The target was the POLLENLESS 3-LIKE 2-like protein, isoform X1, of Macadamia integrifolia, in a sequence that may represent a single domain. Its site was a largely helical surface mixing nonpolar and charged side chains, and the binder was an antibody Fv. All structures and binding outcomes described here were computed rather than measured.

Target sequence: MTHKVPVGDTPYVKAKNVQLMDKDPERAIPLFWAAINAGDRVDSALKDVAIVMKQQNRAEEAIEAIKSLRSRCSDQAQESLDNILLDLYKVPLFSFLF

Starting Fv: VH: QVQLQQSGAELVKPGASVKLSCKASGYTFTSHYMYWVKQRPGQGLEWIGEIDPEDGETNFNEKFKSKATLTVDKSSSTAYMQLSSLTSEDSAVYYCTRAIFFDYWGQGTLVTVSA VL: DIQMTQSPASLSVSVGETVTITCRASENIFYNLAWYQQKQGKSPQLLVYALGILEDGVPSRFSGSGSGTQYSLKINSLQSEDFGSYYCQHAGKGGTTFGGGTKLEIK

Predicted structure:
Amino acid sequence: MTHKVPVGDTPYVKAKNVQLMDKDPERAIPLFWAAINAGDRVDSALKDVAIVMKQQNRAEEAIEAIKSLRSRCSDQAQESLDNILLDLYKVPLFSFLF
Amino acid sequence: QVQLQQSGAELVKPGASVKLSCKASGYTFTSHYMYWVKQRPGQGLEWIGEIDPEDGETNFNEKFKSKATLTVDKSSSTAYMQLSSLTSEDSAVYYCTRAIFFDYWGQGTLVTVSA
Amino acid sequence: DIQMTQSPASLSVSVGETVTITCRASENIFYNLAWYQQKQGKSPQLLVYALGILEDGVPSRFSGSGSGTQYSLKINSLQSEDFGSYYCQHAGKGGTTFGGGTKLEIK
Repeated sequence: MTHKVPVGDTPYVKAKNVQLMDKDPERAIPLFWAAINAGDRVDSALKDVAIVMKQQNRAEEAIEAIKSLRSRCSDQAQESLDNILLDLYKVPLFSFLF
Repeated sequence: QVQLQQSGAELVKPGASVKLSCKASGYTFTSHYMYWVKQRPGQGLEWIGEIDPEDGETNFNEKFKSKATLTVDKSSSTAYMQLSSLTSEDSAVYYCTRAIFFDYWGQGTLVTVSA
Repeated sequence: DIQMTQSPASLSVSVGETVTITCRASENIFYNLAWYQQKQGKSPQLLVYALGILEDGVPSRFSGSGSGTQYSLKINSLQSEDFGSYYCQHAGKGGTTFGGGTKLEIK
């Protein structure tokens, strides 16, 4: 069997390897931001960084990340991001959808 | 290699308009918003506005809404900024730059408004 | 609109010293912060983005930090090539805002 390398050396792949293979969410967060700024799977990178921040008890940071960049994502991704926002909010749902 | 190449210096009279260009290369033009930034001599940086090259949607600093018009040409990977009703206050270097955190900048275009 | 108040406006220091430049935001901006260096006659260049991530090729003597409304750029062991102007930036929804700048001069 040949030596296995993750597909591509792109910033997003690096972030996923650190998150999932190294199991190091603190190092993964900045790598997801690098992927976002490089335009590398921005929809996925924003979703992933918000989920990792939530798991690290950084809900307020995750909310601000989504709110600041949501409009840069596809319509399908915006629906997924809205569901993540619902999970992050502690108050009645309809007061935070807008 | 990402490059933003801006058009050459402009010497214009008050009341005229000017159209500046910013040609992008080395990346997929529609993958990043394009931004325009003003810098007067000896002064700081001032954001003018942004454009999504995919659909041409814009957002402006309120100060520049009536001064600047932003467009793109996807086929040539070029962004444009038109400045109208020029005054001496519009004499500055104008930069194009890309991404959320401005990782690549054009070389700047000097606009001089002189009677 | 978010206001960015940058200080100091200018600073005169010697090679080898440690410098701290600060920006205060009018509200929490979290990771929506970047720092730029501009040498005289040149375009700005990204130094630090998303609060504390160094752009490729930026020396490790630069570091960004902060939380809430208070943010800092630190330059350890200043080198001669570090003189120039520095700007913080809020990069967020509805627009972007620069700090007023800090001119770093040789003492």

Residues are numbered sequentially along each chain, without an antibody numbering scheme. Binder residues are marked VH or VL, and unmarked residues belong to the target.

In the starting model, VL F30 lay against E60, E61 and E64, and VL Y31 against I29, W33 and M53. The backbone of VH I100 and VH F101 hydrogen-bonded to N37, while VH Y33, VH Y35 and VH E50 gathered around R72. Each variant was made from, and compared with, the parent sequence, meaning the best design up to that point.

## Variant 1

VL Y31H + VL K93W was predicted to be neutral. The smaller histidine kept the contact with W33 and gained a hydrogen bond to E61, but no longer reached I29 or M53. Tryptophan removed a positive charge near K67, retained the contact with S68 and hydrogen-bonded to S71. Gains and losses may have cancelled, and the parent sequence was retained.

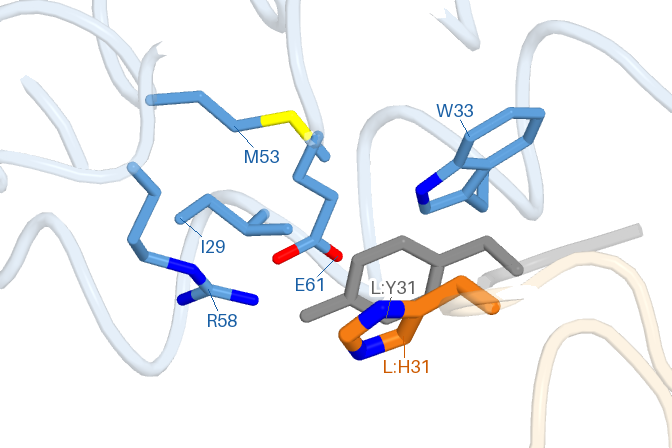
VL Y31H near I29, W33, M53, R58 and E61, with the old side chain in gray, the new one in orange and target residues in blue. Only one of the repeated predictions is pictured each time, with dashes for its possible hydrogen bonds; the text follows the consensus of the predictions, so the two can differ.

## Variant 2

VL Y49T + VL K93R was predicted to be severely damaging and was discarded. The complex could not be modelled reliably, so the new contacts were unknown. Threonine is much shorter than the framework tyrosine that had rested on A34, while arginine preserved the positive charge near K67. Either change could have been responsible.

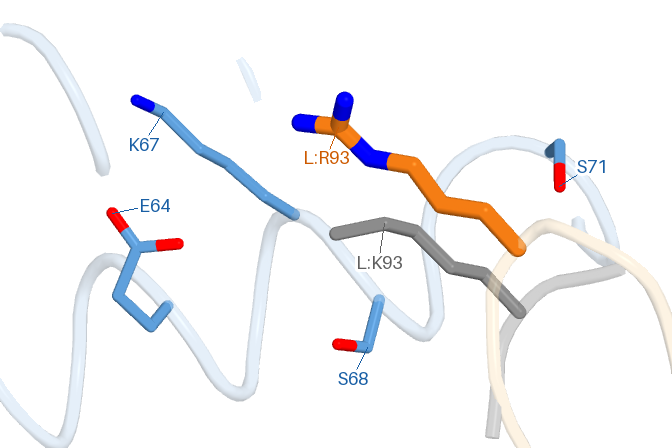
VL K93R with target residues E64, K67, S68 and S71.

## Variant 3

With VH D55S + VL N32L, the modelled interface improved, and this variant became the parent sequence. VL N32, in CDR-L1, had only grazed W33 and S68, whereas leucine settled against W33. A nonpolar side chain plausibly suited the indole ring better than an amide did. VL K93 also gained a salt bridge to E64. VH position 55 made no consistent target contact before or after, although its contribution could not be separated.

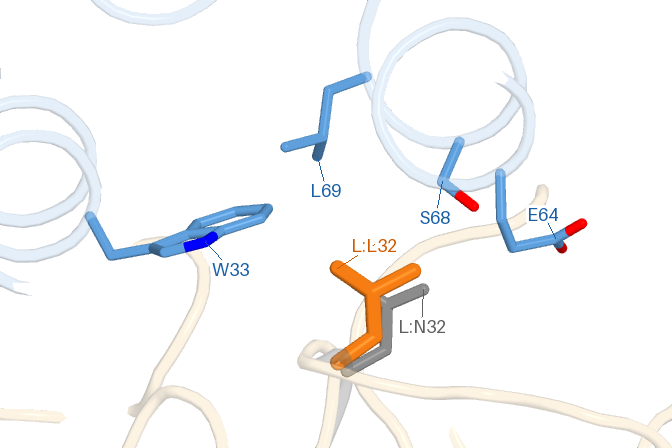
VL N32L with target residues W33, E64, S68 and L69.

## Variant 4

Predicted affinity was far lower for VH H32Y + VL Y49M, which was set aside. No dependable binding mode emerged. VH H32 had hydrogen-bonded to the backbone of N37 and G39, a geometry that the longer tyrosine might not reproduce. Methionine, meanwhile, replaced the rigid ring over A34 with a flexible chain.

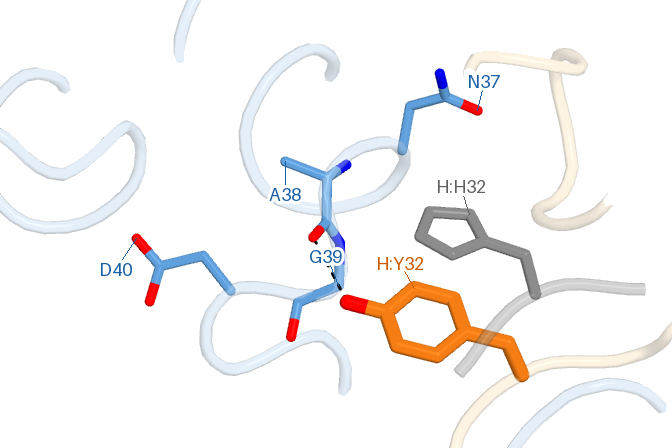
VH H32Y with target residues N37, A38, G39 and D40.

## Variant 5

VH S31D + VL L32N was computed to be unfavorable and was not kept. The restored asparagine hydrogen-bonded to S68 but gave up the leucine's contact with W33, and the aspartate merely brushed G39. Nearby contacts shifted too, with VH H32 losing its bond to the N37 backbone and VH F101 leaving W33. The result was consistent with a nonpolar preference at VL position 32, without isolating it.

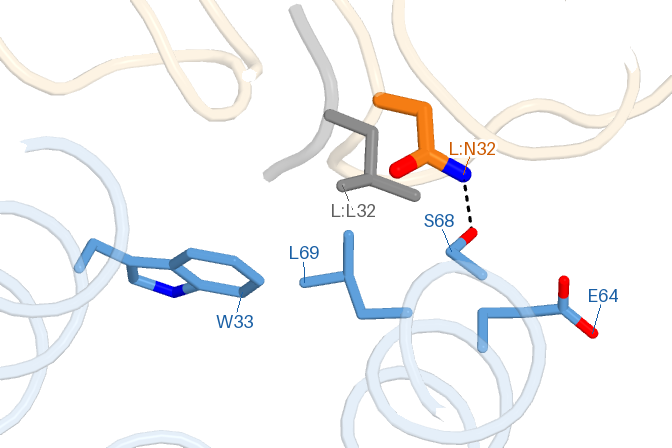
VL L32N with target residues W33, E64, S68 and L69.

## Variant 6

VH D103L + VL Y31R was predicted to be strongly deleterious, and the parent sequence stood. The model gave no trustworthy arrangement of the partners. VL Y31 had touched I29, W33 and M53 and hydrogen-bonded to R58, so arginine would have brought a positive charge to a partly nonpolar patch beside another arginine. The loss of VH D103, a CDR-H3 residue in only marginal contact with N37, may also have mattered.

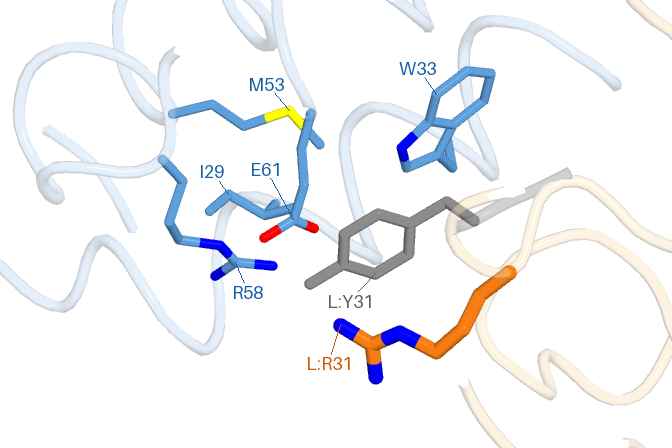
VL Y31R with target residues I29, W33, M53, R58 and E61.

## Variant 7

The single change VL L32F was predicted to be advantageous and was carried forward. Where leucine had engaged only W33, phenylalanine reached W33, E64, A65, S68 and L69. Its broad, flat ring apparently filled the space between the tryptophan and the neighboring helix more completely. VL Y31 also gained a hydrogen bond to E61, and VL I53 met W33, although VH F101 drew away from that residue.

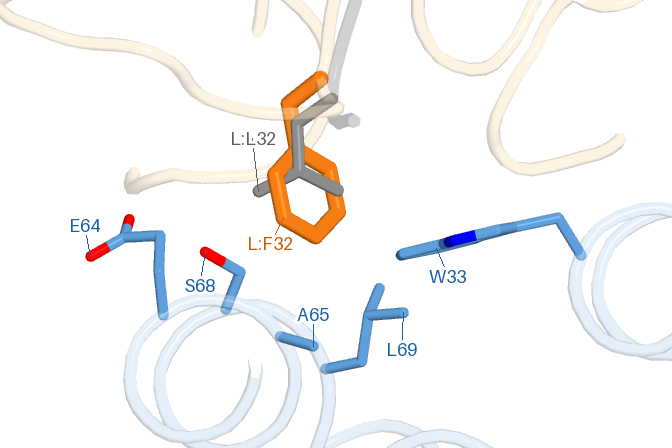
VL L32F with target residues W33, E64, A65, S68 and L69.

## Variant 8

Predicted affinity was higher for VH Y33W + VL K93A, the next parent sequence. Tryptophan kept the tyrosine's contact with R72 and offered a larger aromatic face, which generally suits a guanidinium group. VL K93 by then only skimmed S68, whereas alanine lay against R72, as VH I100 now did too. Closer enclosure of the arginine and removal of a nearby positive charge were both plausible causes, but neither change was tested alone.

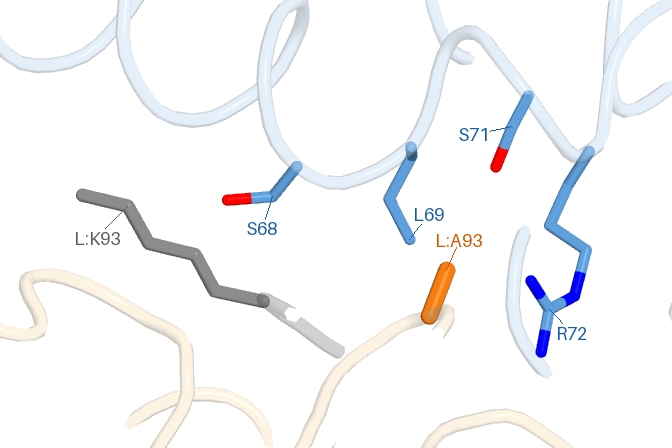
VL K93A with target residues S68, L69, S71 and R72, the old binder being superimposed on the new pose.

## Variant 9

The modelled interface deteriorated with VL Y31N + VL G92H, and both changes were dropped. Asparagine preserved the hydrogen bond to E61 but lost the tyrosine's nonpolar contacts and its bond to R58. Histidine reached S68, while VL F32 lost S68 and L69 and VL A93 lost R72. A bulky residue in place of the CDR-L3 glycine may therefore have displaced its neighbors.

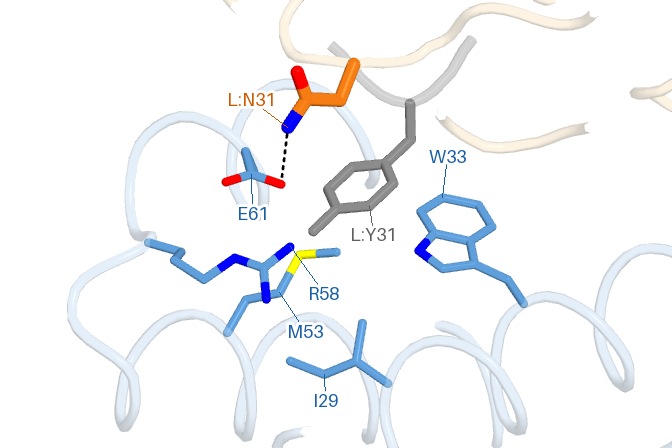
VL Y31N with target residues I29, W33, M53, R58 and E61.

## Variant 10

VH D103E + VL F30Y was predicted to be deleterious and was not adopted. Tyrosine lay along E60, E61 and E64 just as phenylalanine had, and glutamate remained as peripheral to N37 as aspartate. The contacts did not explain the result.

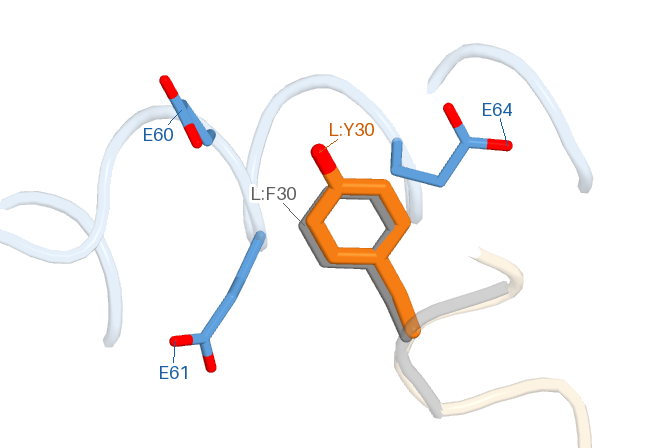
VL F30Y with target residues E60, E61 and E64.

## Variant 11

On its own, VL Y49L was computed to be highly unfavorable, leaving the parent sequence in place. Leucine still touched A34 and also reached N37, and the VL A93 backbone gained a hydrogen bond to S68. However, VL Y31 lost its contacts with I29, W33 and M53. The framework tyrosine may thus have helped to position the whole light chain, a role that would also fit the results with threonine and methionine.

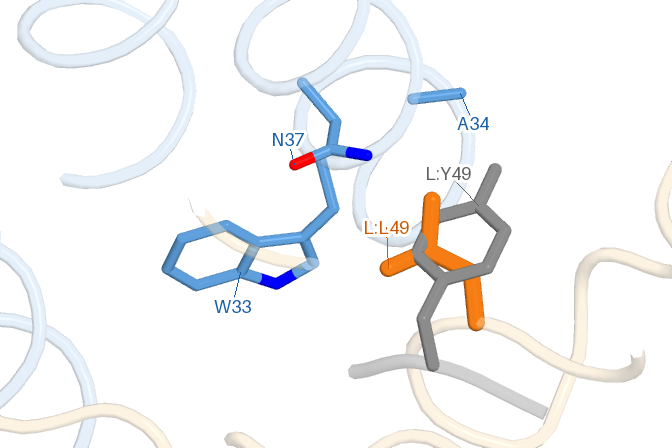
VL Y49L with target residues W33, A34 and N37.

## Variant 12

For VL Y31R + VL F32L, predicted affinity was much lower, and the variant was abandoned. Arginine lost the tyrosine's contacts and sat close to the like-charged R58. Leucine kept only W33, undoing the wider fit of phenylalanine, and VL A93 lost R72. Charge repulsion probably compounded the poorer packing.

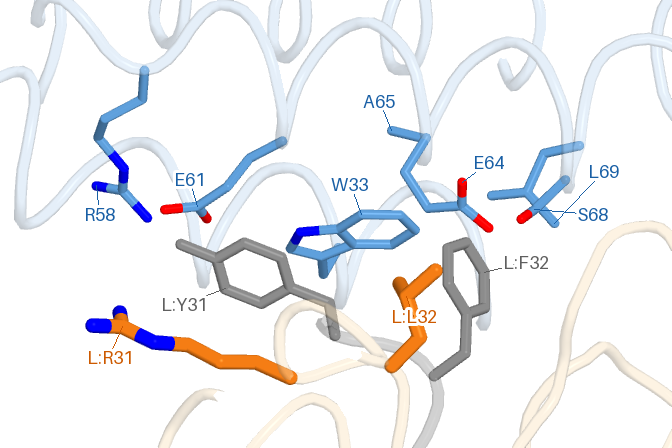
VL F32L + VL Y31R with target residues W33, R58, E61, E64, A65, S68 and L69.

## Variant 13

VH E50D + VH F101T was predicted to be very damaging and went no further. The placement of the Fv was too uncertain to assign contacts. The shorter aspartate may have fallen short of the salt bridge that VH E50 made with R72. Threonine could in principle keep the backbone hydrogen bond to N37, but lacked the ring that had lain against it.

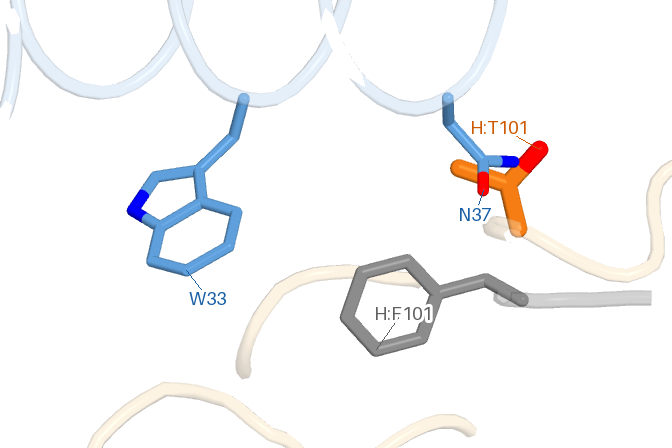
VH F101T with target residues W33 and N37, the variant being superimposed on the earlier design's pose.

## Variant 14

VL Y31L was predicted to be tolerated, with no clear gain, so the parent sequence kept its tyrosine. Leucine maintained contact with W33 and E61 while giving up I29, M53 and the hydrogen bonds to R58 and E61. Those bonds evidently added little on balance. Covering W33 may have mattered more, since histidine and leucine did so in the neutral variants, whereas asparagine and arginine did not.

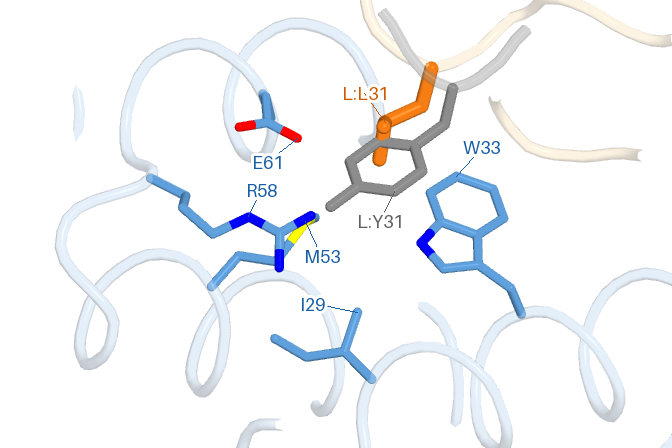
VL Y31L with target residues I29, W33, M53, R58 and E61.

## Variant 15

The modelled interface deteriorated sharply with VH D103F alone, and the change was rejected. No credible complex was obtained, and the aspartate's faint contact with N37 could not account for so large an effect. It may instead have supported the conformation of CDR-H3, which would be compatible with the losses seen in the leucine and glutamate variants.

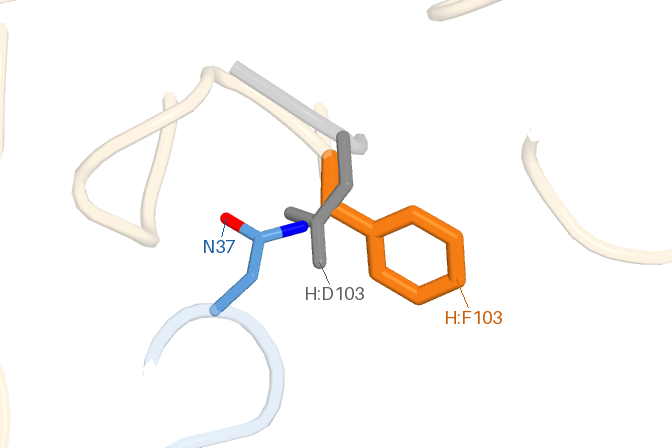
VH D103F with target residue N37.

## The resulting design

The best design was variant 8, which differed from the start by VH Y33W + VH D55S + VL N32F + VL K93A. Its predicted binding was far better than that of the starting Fv, and its interface was modelled with confidence.

Final Fv: VH: QVQLQQSGAELVKPGASVKLSCKASGYTFTSHWMYWVKQRPGQGLEWIGEIDPESGETNFNEKFKSKATLTVDKSSSTAYMQLSSLTSEDSAVYYCTRAIFFDYWGQGTLVTVSA VL: DIQMTQSPASLSVSVGETVTITCRASENIFYFLAWYQQKQGKSPQLLVYALGILEDGVPSRFSGSGSGTQYSLKINSLQSEDFGSYYCQHAGAGGTTFGGGTKLEIK

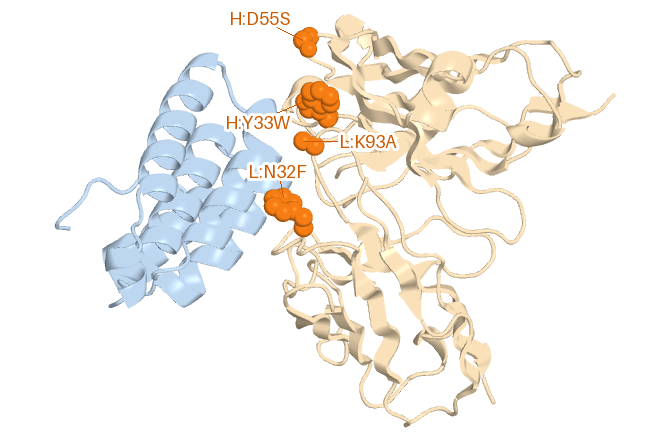
The whole final complex, with the target in pale blue, the binder in pale orange and side chains that differ from the start as orange spheres.

## What the target wants from a binder

The predictions favored a binder that engaged W33, N37 and R72 together. Beside W33, the clearest preference was for phenylalanine at VL position 32, bridging to the helix from E64 to L69. VL position 31 accepted an uncharged side chain able to cover W33, such as tyrosine or leucine. VL F30 lay along the glutamates, and VL A50 and VL I53 completed the nonpolar surface.

N37 was held by the backbone of VH I100 and VH F101, while VH H32 bonded to the target backbone from N37 to G39. Around R72, the favored arrangement combined an aromatic face at VH W33, a hydrogen bond from VH Y35, a salt bridge from VH E50 and a small neutral neighbor at VL A93, although their individual contributions were not isolated.

The predictions argued most directly against replacing VL Y49 or VH D103, despite their modest contacts. Paired changes also cautioned against positive charge near R58, bulk at VL position 92, and altering VH H32, VH E50 or VH F101.